The site on this bacterial nicotinamide-nucleotide amidohydrolase family protein asks a binder to cover grease and satisfy polar groups in the same small space. Strands and a helix present aliphatic side chains, while the adjoining loops carry charges and exposed backbone. The binder is a nanobody, and both chains are numbered sequentially, with no antibody scheme. Every structure and binding outcome here is computed, not measured.

The target: MTIEQVLAEKLIAAGWTVAVAESCTGGGLGARITSVPGSSAYFTGGVISYSNAIKTGWLGVEASTIERDGAVSESVAGAMADGVRVRMKSDLGVGITGVAGPDGGSPLKPVGLVFIAVSIHGLIDARRCLFTGDRVAVRASAVETALQMLLAAVDSVHAKES

The starting nanobody: QVQLQESGGGLVQAGGSLRLSCAASGRTSSINLMGWFRQAPGKEREFVAAILVSGGFTNYADSVKGRFTISRDNAKNTVYLQMNSLKPEDTAVYYCAAIVKLSRDSDYKYWGQGTQVTVSS

Folding the sequences together gives this model.
Amino acid sequence: MTIEQVLAEKLIAAGWTVAVAESCTGGGLGARITSVPGSSAYFTGGVISYSNAIKTGWLGVEASTIERDGAVSESVAGAMADGVRVRMKSDLGVGITGVAGPDGGSPLKPVGLVFIAVSIHGLIDARRCLFTGDRVAVRASAVETALQMLLAAVDSVHAKES
Amino acid sequence: QVQLQESGGGLVQAGGSLRLSCAASGRTSSINLMGWFRQAPGKEREFVAAILVSGGFTNYADSVKGRFTISRDNAKNTVYLQMNSLKPEDTAVYYCAAIVKLSRDSDYKYWGQGTQVTVSS
């Protein structure tokens, strides 16, 4: 079974829903989740927050957080994850922000740097990743990591209830 | 059901540190999430920090980020709040609380008695 199929089974069994906030992945996470037939039972929707204005206006990310830490940061990824969860009224939220390349990197925030966060009831688990490869590879790795983090999140609450 | 007992409160000078503990007893296997709240005199109770008991997930109020750390010891069914760089504004009664069944509409159902933290200037 693919990871998105395993995730589907666990979300359905738990009666939980998920929403996604994506920047550098451009909708790739949502595409993977919805590739499973019947995903409307657990996928509520998402925001492709490619600009800072969308992060603030649609996800409620504080402008001061973006100013302080930059859009590619652990704090913004966490705020995106919780913002989309609240706005979409889901049980889980995911936030992805990073530098997929080939341009846009800097010494402090190089190409391949991606922050991924999951929110459950406002609690955040976040990961700083530095992926290798070209733009396609970085985006694919970020999506795969986000799916793994989502699966771990569902397992952390529901795996022992039965 | 679930009983929560806080400890570790006391008097500390500004800039100092203190560690609070919250021991859970009773039907502890049903607890999904534990957190800390505080209430200063004349103010409403406010959220401080929370942790998913199975681990990895935390949340902090903005006023304590970078200074406070929540952690857990599963073997002892105990959650800790490490409070560093304490300020007089942190003076409050600190309460431990728990959610048994986590959902998007869950609220904290079980509460401890509270432990006083006083930060002198």

At the outset, the binder's CDR2 lays F57 across target V118, I120, L123, I124, D125 and A153, and pairs the backbone of T58 with that of target I124. Binder L33, A50 and N59 gather around target L123, binder L52 and S54 meet the helix, and CDR3 reaches the loops carrying target D91 and H121. This is our first working design.

We begin in CDR3 with R104->Q, which is predicted to bind less tightly than the working design. The arginine forms a salt bridge with target D91 and hydrogen-bonds to the backbone of K89, whereas glutamine merely rests against K89. Binder S103 gains a backbone hydrogen bond to target H121, apparently too little compensation, so arginine stays.

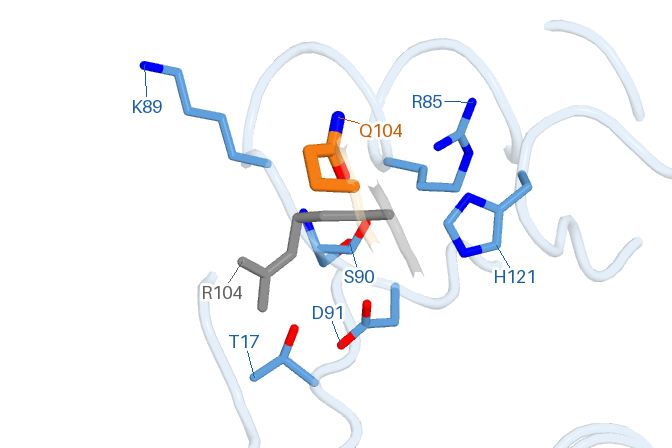
R104->Q, with the old side chain gray, the new one orange, and target residues including K89, S90 and D91 blue. Here and below, any dashes link polar atoms that lie close in one sampled model; the text goes by what most predictions agree on, which may be fewer bonds.

Pairing L33->Y in CDR1 with T58->S in CDR2 loses heavily on predicted affinity. The nanobody can no longer be placed reliably, leaving no new contacts to read. Tyrosine may be too bulky where leucine meets target L123, but the two swaps cannot be separated.

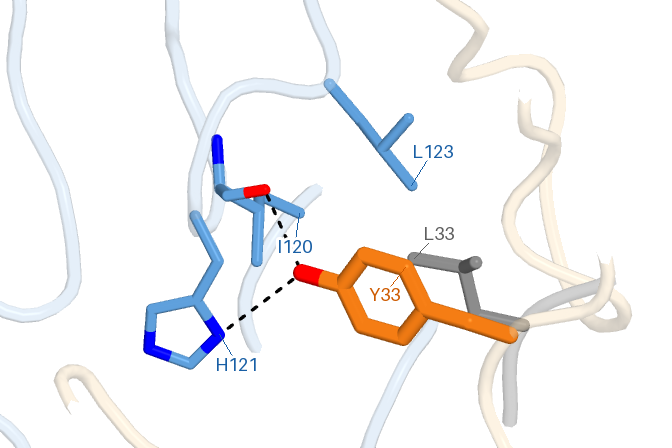
L33->Y beside target I120, H121 and L123.

S103->N, in CDR3, is an improvement in modelled binding and enters the working design. Serine only grazes target D91 and H121, and asparagine does the same while also brushing W16. Such light contacts do not explain the gain.

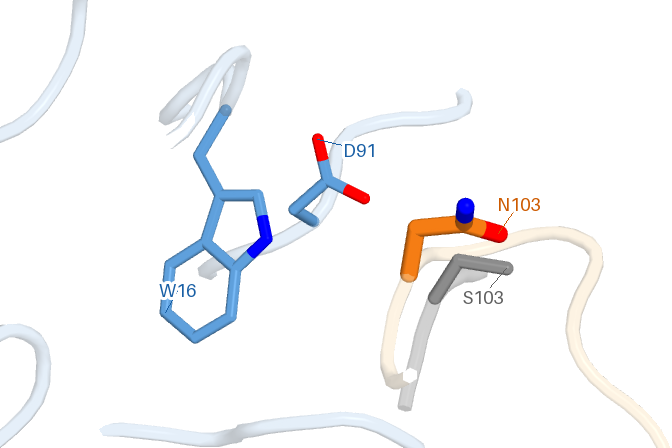
S103->N with target W16 and D91.

The R104->E variant is expected to bind far less tightly than the working design. Glutamate gives up target K89, S90 and D91 and just skims H121, and even binder A50 and L52 lose their packing. Repulsion from target D91 is a likely contributor, on top of the loss of arginine that the neutral glutamine also suffers.

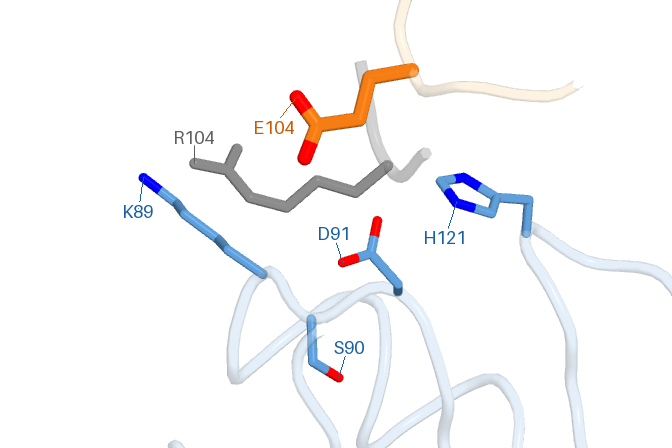
R104->E with target K89, S90, D91 and H121.

Against the working design, G56->P in CDR2 with L102->F in CDR3 loses on computed affinity. Locally both add contact, proline settling against target D125 and phenylalanine reaching L123. But the backbone hydrogen bond from position 102 to target W16 goes, as do the bond from binder R104 to target K89 and the packing of binder A50 and S54. The pair seems to disturb the wider fit.

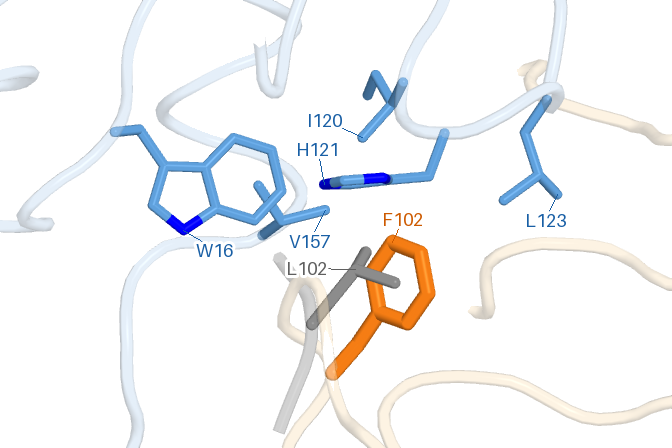
L102->F among target W16, I120, H121, L123 and V157.

N59->D, in CDR2, is a long step backward in predicted binding. The asparagine lies against target G122 and L123 and hydrogen-bonds to the G122 backbone; with aspartate, no dependable complex emerges. The shapes are nearly identical, so I suspect the site needs the amide's hydrogen-bond donor, or cannot accommodate a charge there.

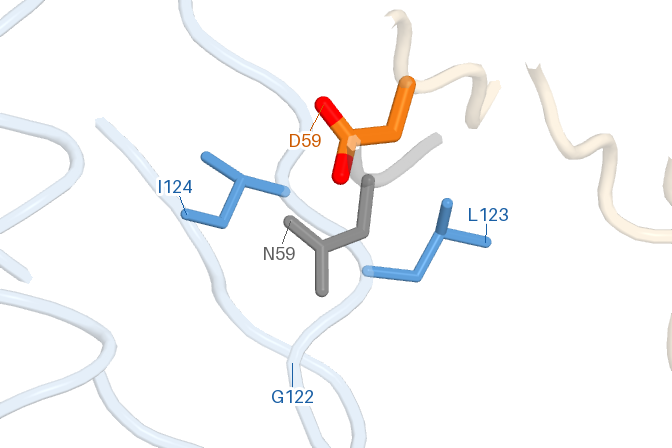
N59->D beside target G122, L123 and I124.

A design combining L102->V with the reversion N103->S is predicted to bind much more weakly. The shorter valine keeps target H121 but loses I120, V157 and the backbone bond to W16, while binder R104 lets go of target D91. Lost reach is a plausible cause, though this design also undoes an earlier gain.

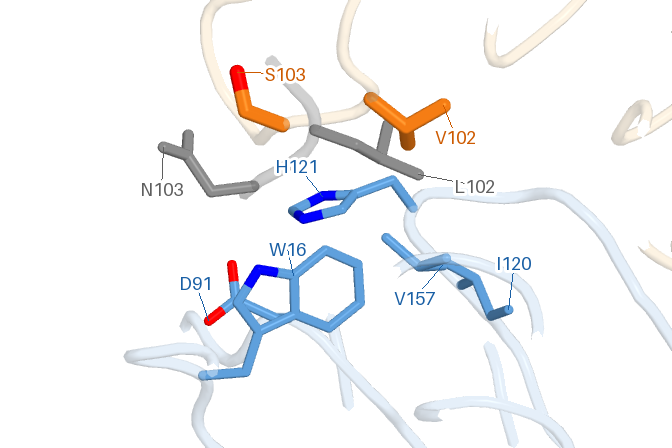
L102->V and N103->S with target W16, D91, I120, H121 and V157.

L52->P, in CDR2, loses badly on modelled affinity. Leucine leans on V157 of the target helix, and the proline variant finds no convincing docking position. Proline removes both that side chain's reach and a backbone NH, so it could also distort CDR2.

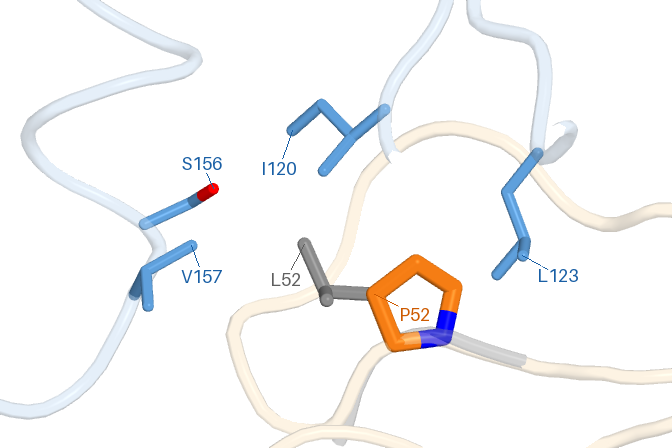
L52->P, laid onto the earlier design's pose, with target I120, L123, S156 and V157.

Nearby, S54->R improves predicted binding and is carried forward. Serine and arginine both sit against target S156 and hydrogen-bond to its backbone, so the contacts offer no clear reason. A positive charge may suit the exposed carbonyls near the end of a helix, but that is conjecture.

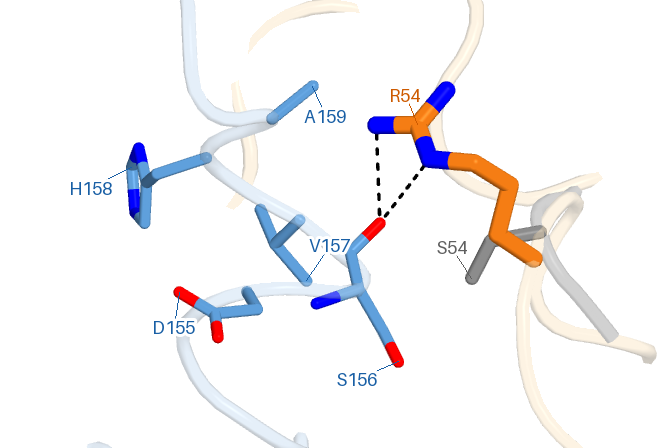
S54->R beside target D155 through A159.

With L33->V and L102->W together, the nanobody is expected to bind far less tightly than the working design. Valine still meets target L123, and tryptophan reaches it too. Yet the backbone bond to target W16 disappears, and binder R104 loses its contact with target S90 and its backbone bond to D91. The large ring may displace CDR3, although valine could share the blame.

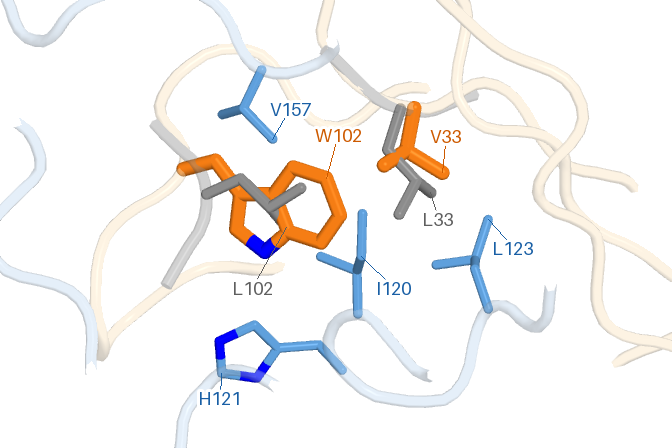
L102->W and L33->V with target I120, H121, L123 and V157.

The CDR2 pair R54->P and F57->Y loses by a wide margin on computed affinity, and its placement on the target is uncertain. Proline cannot supply arginine's hydrogen bond to target S156, and tyrosine would bring a hydroxyl into the largely hydrophobic patch under the phenylalanine. Either could be responsible.

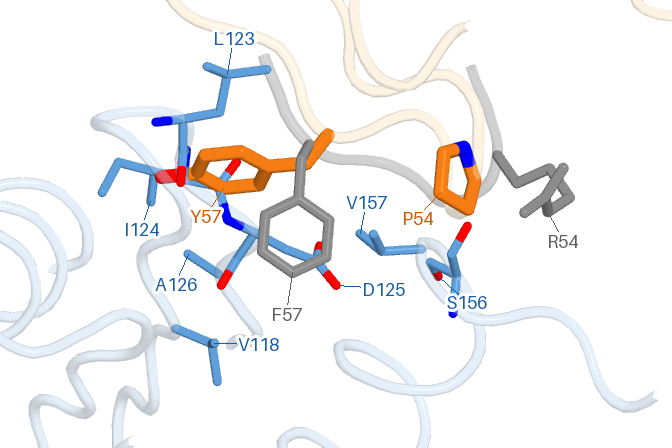
F57->Y and R54->P, laid onto the earlier design's pose, with target residues including V118, L123, D125 and S156.

I99->P, in CDR3, is a major setback for predicted binding. Isoleucine makes only glancing contact with target H121, and proline makes no consistent contact at all. The damage shows elsewhere, with binder L102 losing target W16 and I120, and binder A50 losing target L123. Position 99 probably helps hold the loop in shape.

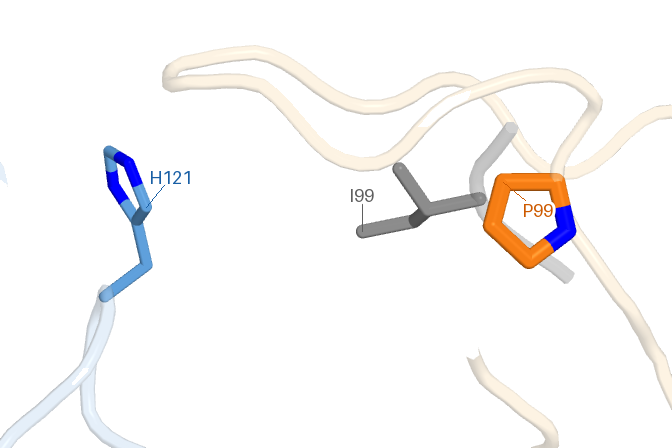
I99->P near target H121.

The T58->H variant is predicted to bind about as tightly as the working design, which keeps its threonine. Both residues make the same backbone-to-backbone hydrogen bond with target I124. An interaction made by the main chain can plausibly survive quite a different side chain.

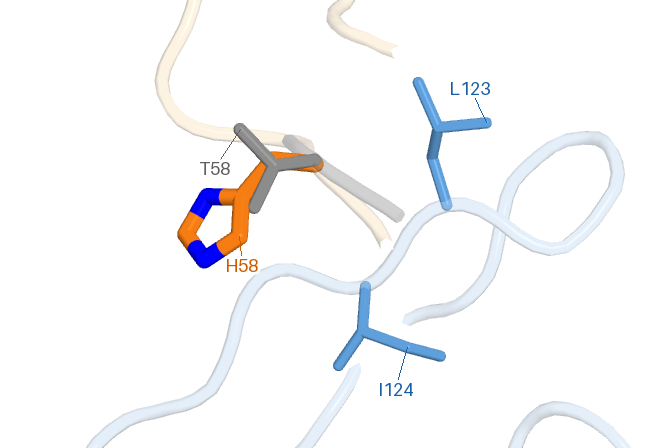
T58->H alongside target L123 and I124.

R54->Q with L102->W falls far behind on modelled affinity. Glutamine stays against target S156 but drops the hydrogen bond. Tryptophan touches target W16 without making leucine's backbone bond to it, and binder R104 loses its bond to target K89 and ends up near the like charge of K160. Both tryptophan designs fare poorly, which casts suspicion on the ring, though neither tests it alone.

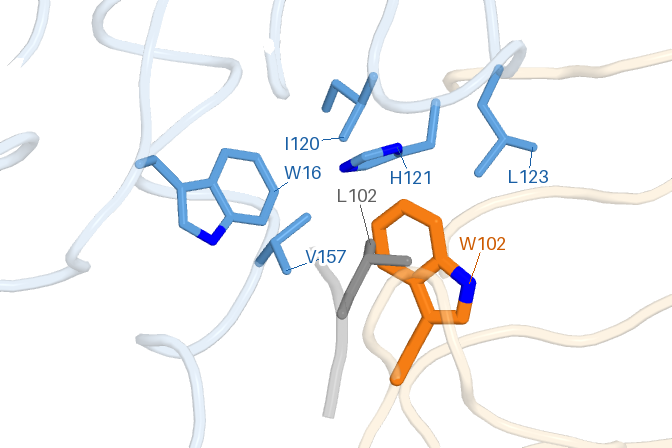
L102->W among target W16, I120, H121, L123 and V157.

In terms of computed binding, S106->Y in CDR3 is a step backward. Serine bonds to target H121 through its own backbone; tyrosine instead bonds to the H121 backbone and lies against H121 and L123. Meanwhile binder R54 and L102 lose their hydrogen bonds to target S156 and W16, so the local gain seems to cost more elsewhere.

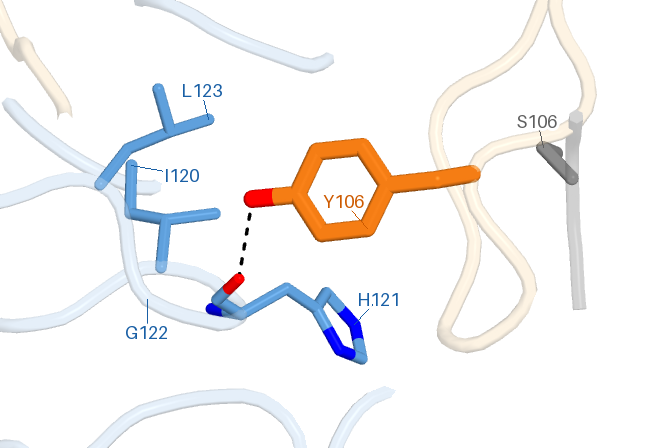
S106->Y, with the old binder laid onto the new pose, beside target I120 through L123.

The N103->A variant is expected to bind less tightly than the working design. Alanine trades asparagine's light contacts for a backbone hydrogen bond to target H121, and binder N32 gains a bond to target V157. The contacts again fail to explain the preference for asparagine.

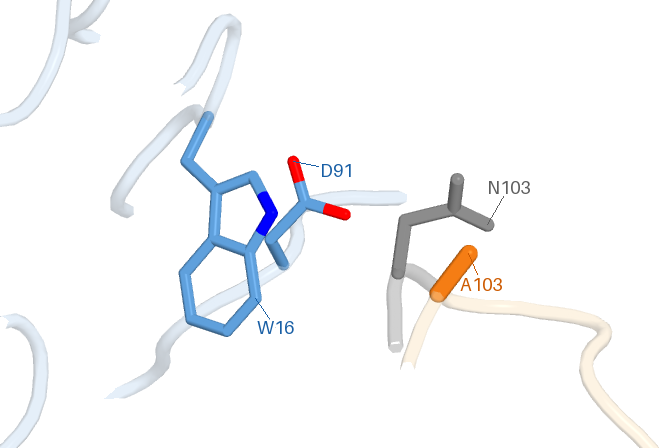
N103->A with target W16 and D91.

L102->P loses severely on predicted affinity and yields no trustworthy bound arrangement. Leucine fits against target I120, H121 and V157 while its backbone bonds to W16. Proline has less reach, no amide hydrogen and a constrained backbone, any of which could matter here.

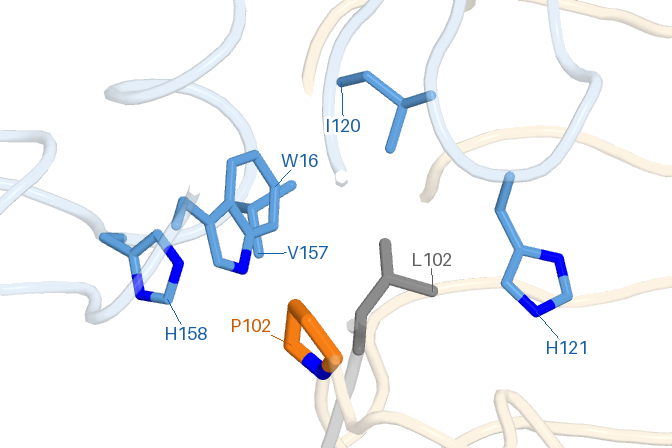
L102->P, laid onto the earlier design's pose, with target W16, I120, H121, V157 and H158.

N32->K in CDR1 with G56->H in CDR2 is a step forward in modelled binding, and both swaps are kept. Where asparagine hardly reaches target V157, lysine lies against it and hydrogen-bonds to its backbone, and binder R54 adds a bond to the backbone of target A159. Histidine, like glycine, only brushes target I124 and D125. The contacts point toward the lysine, but neither swap is tested alone.

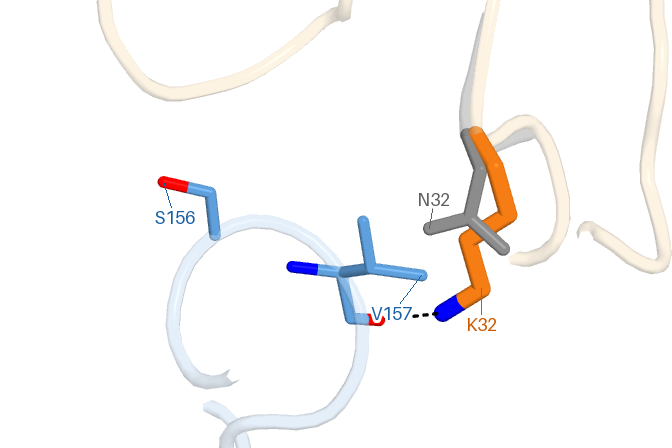
N32->K beside target S156 and V157.

That design is the best of the run. It carries N32->K, S54->R, G56->H and S103->N, has a confidently modelled interface, and is predicted to bind far better than the starting nanobody.

Its sequence: QVQLQESGGGLVQAGGSLRLSCAASGRTSSIKLMGWFRQAPGKEREFVAAILVRGHFTNYADSVKGRFTISRDNAKNTVYLQMNSLKPEDTAVYYCAAIVKLNRDSDYKYWGQGTQVTVSS

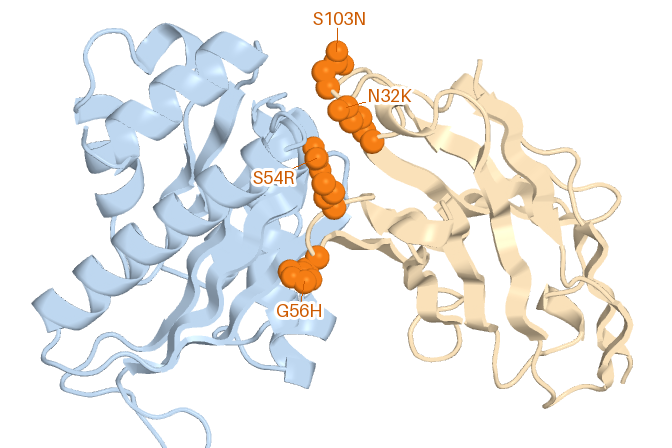
The whole final complex, with the target pale blue, the binder pale orange and the side chains that differ from the start as orange spheres.

What the predictions favor against this target is a closely fitted hydrophobic center with polar side chains around it. In the center, binder F57 covers the strand patch, L33 and A50 meet target L123, and binder L52 and L102 meet target V157. Leucine looks the best size at 102, although its smaller and aromatic replacements, proline aside, always come with a second swap. Position 59 favors a neutral amide facing the backbone of target G122, while position 58 works through its main chain and accepts histidine as well as threonine.

Around that center, the predictions favor arginine at binder 104 beside target D91, asparagine at 103 for reasons the contacts leave open, and long, basic hydrogen-bond donors near the end of the target helix: R54, and K32 in company with H56. They disfavor acids at binder 59 and 104, and proline at 52, 99 and 102. They also discourage added aromatic bulk in CDR3, where designs that gain local contact repeatedly give up hydrogen bonds the interface already has.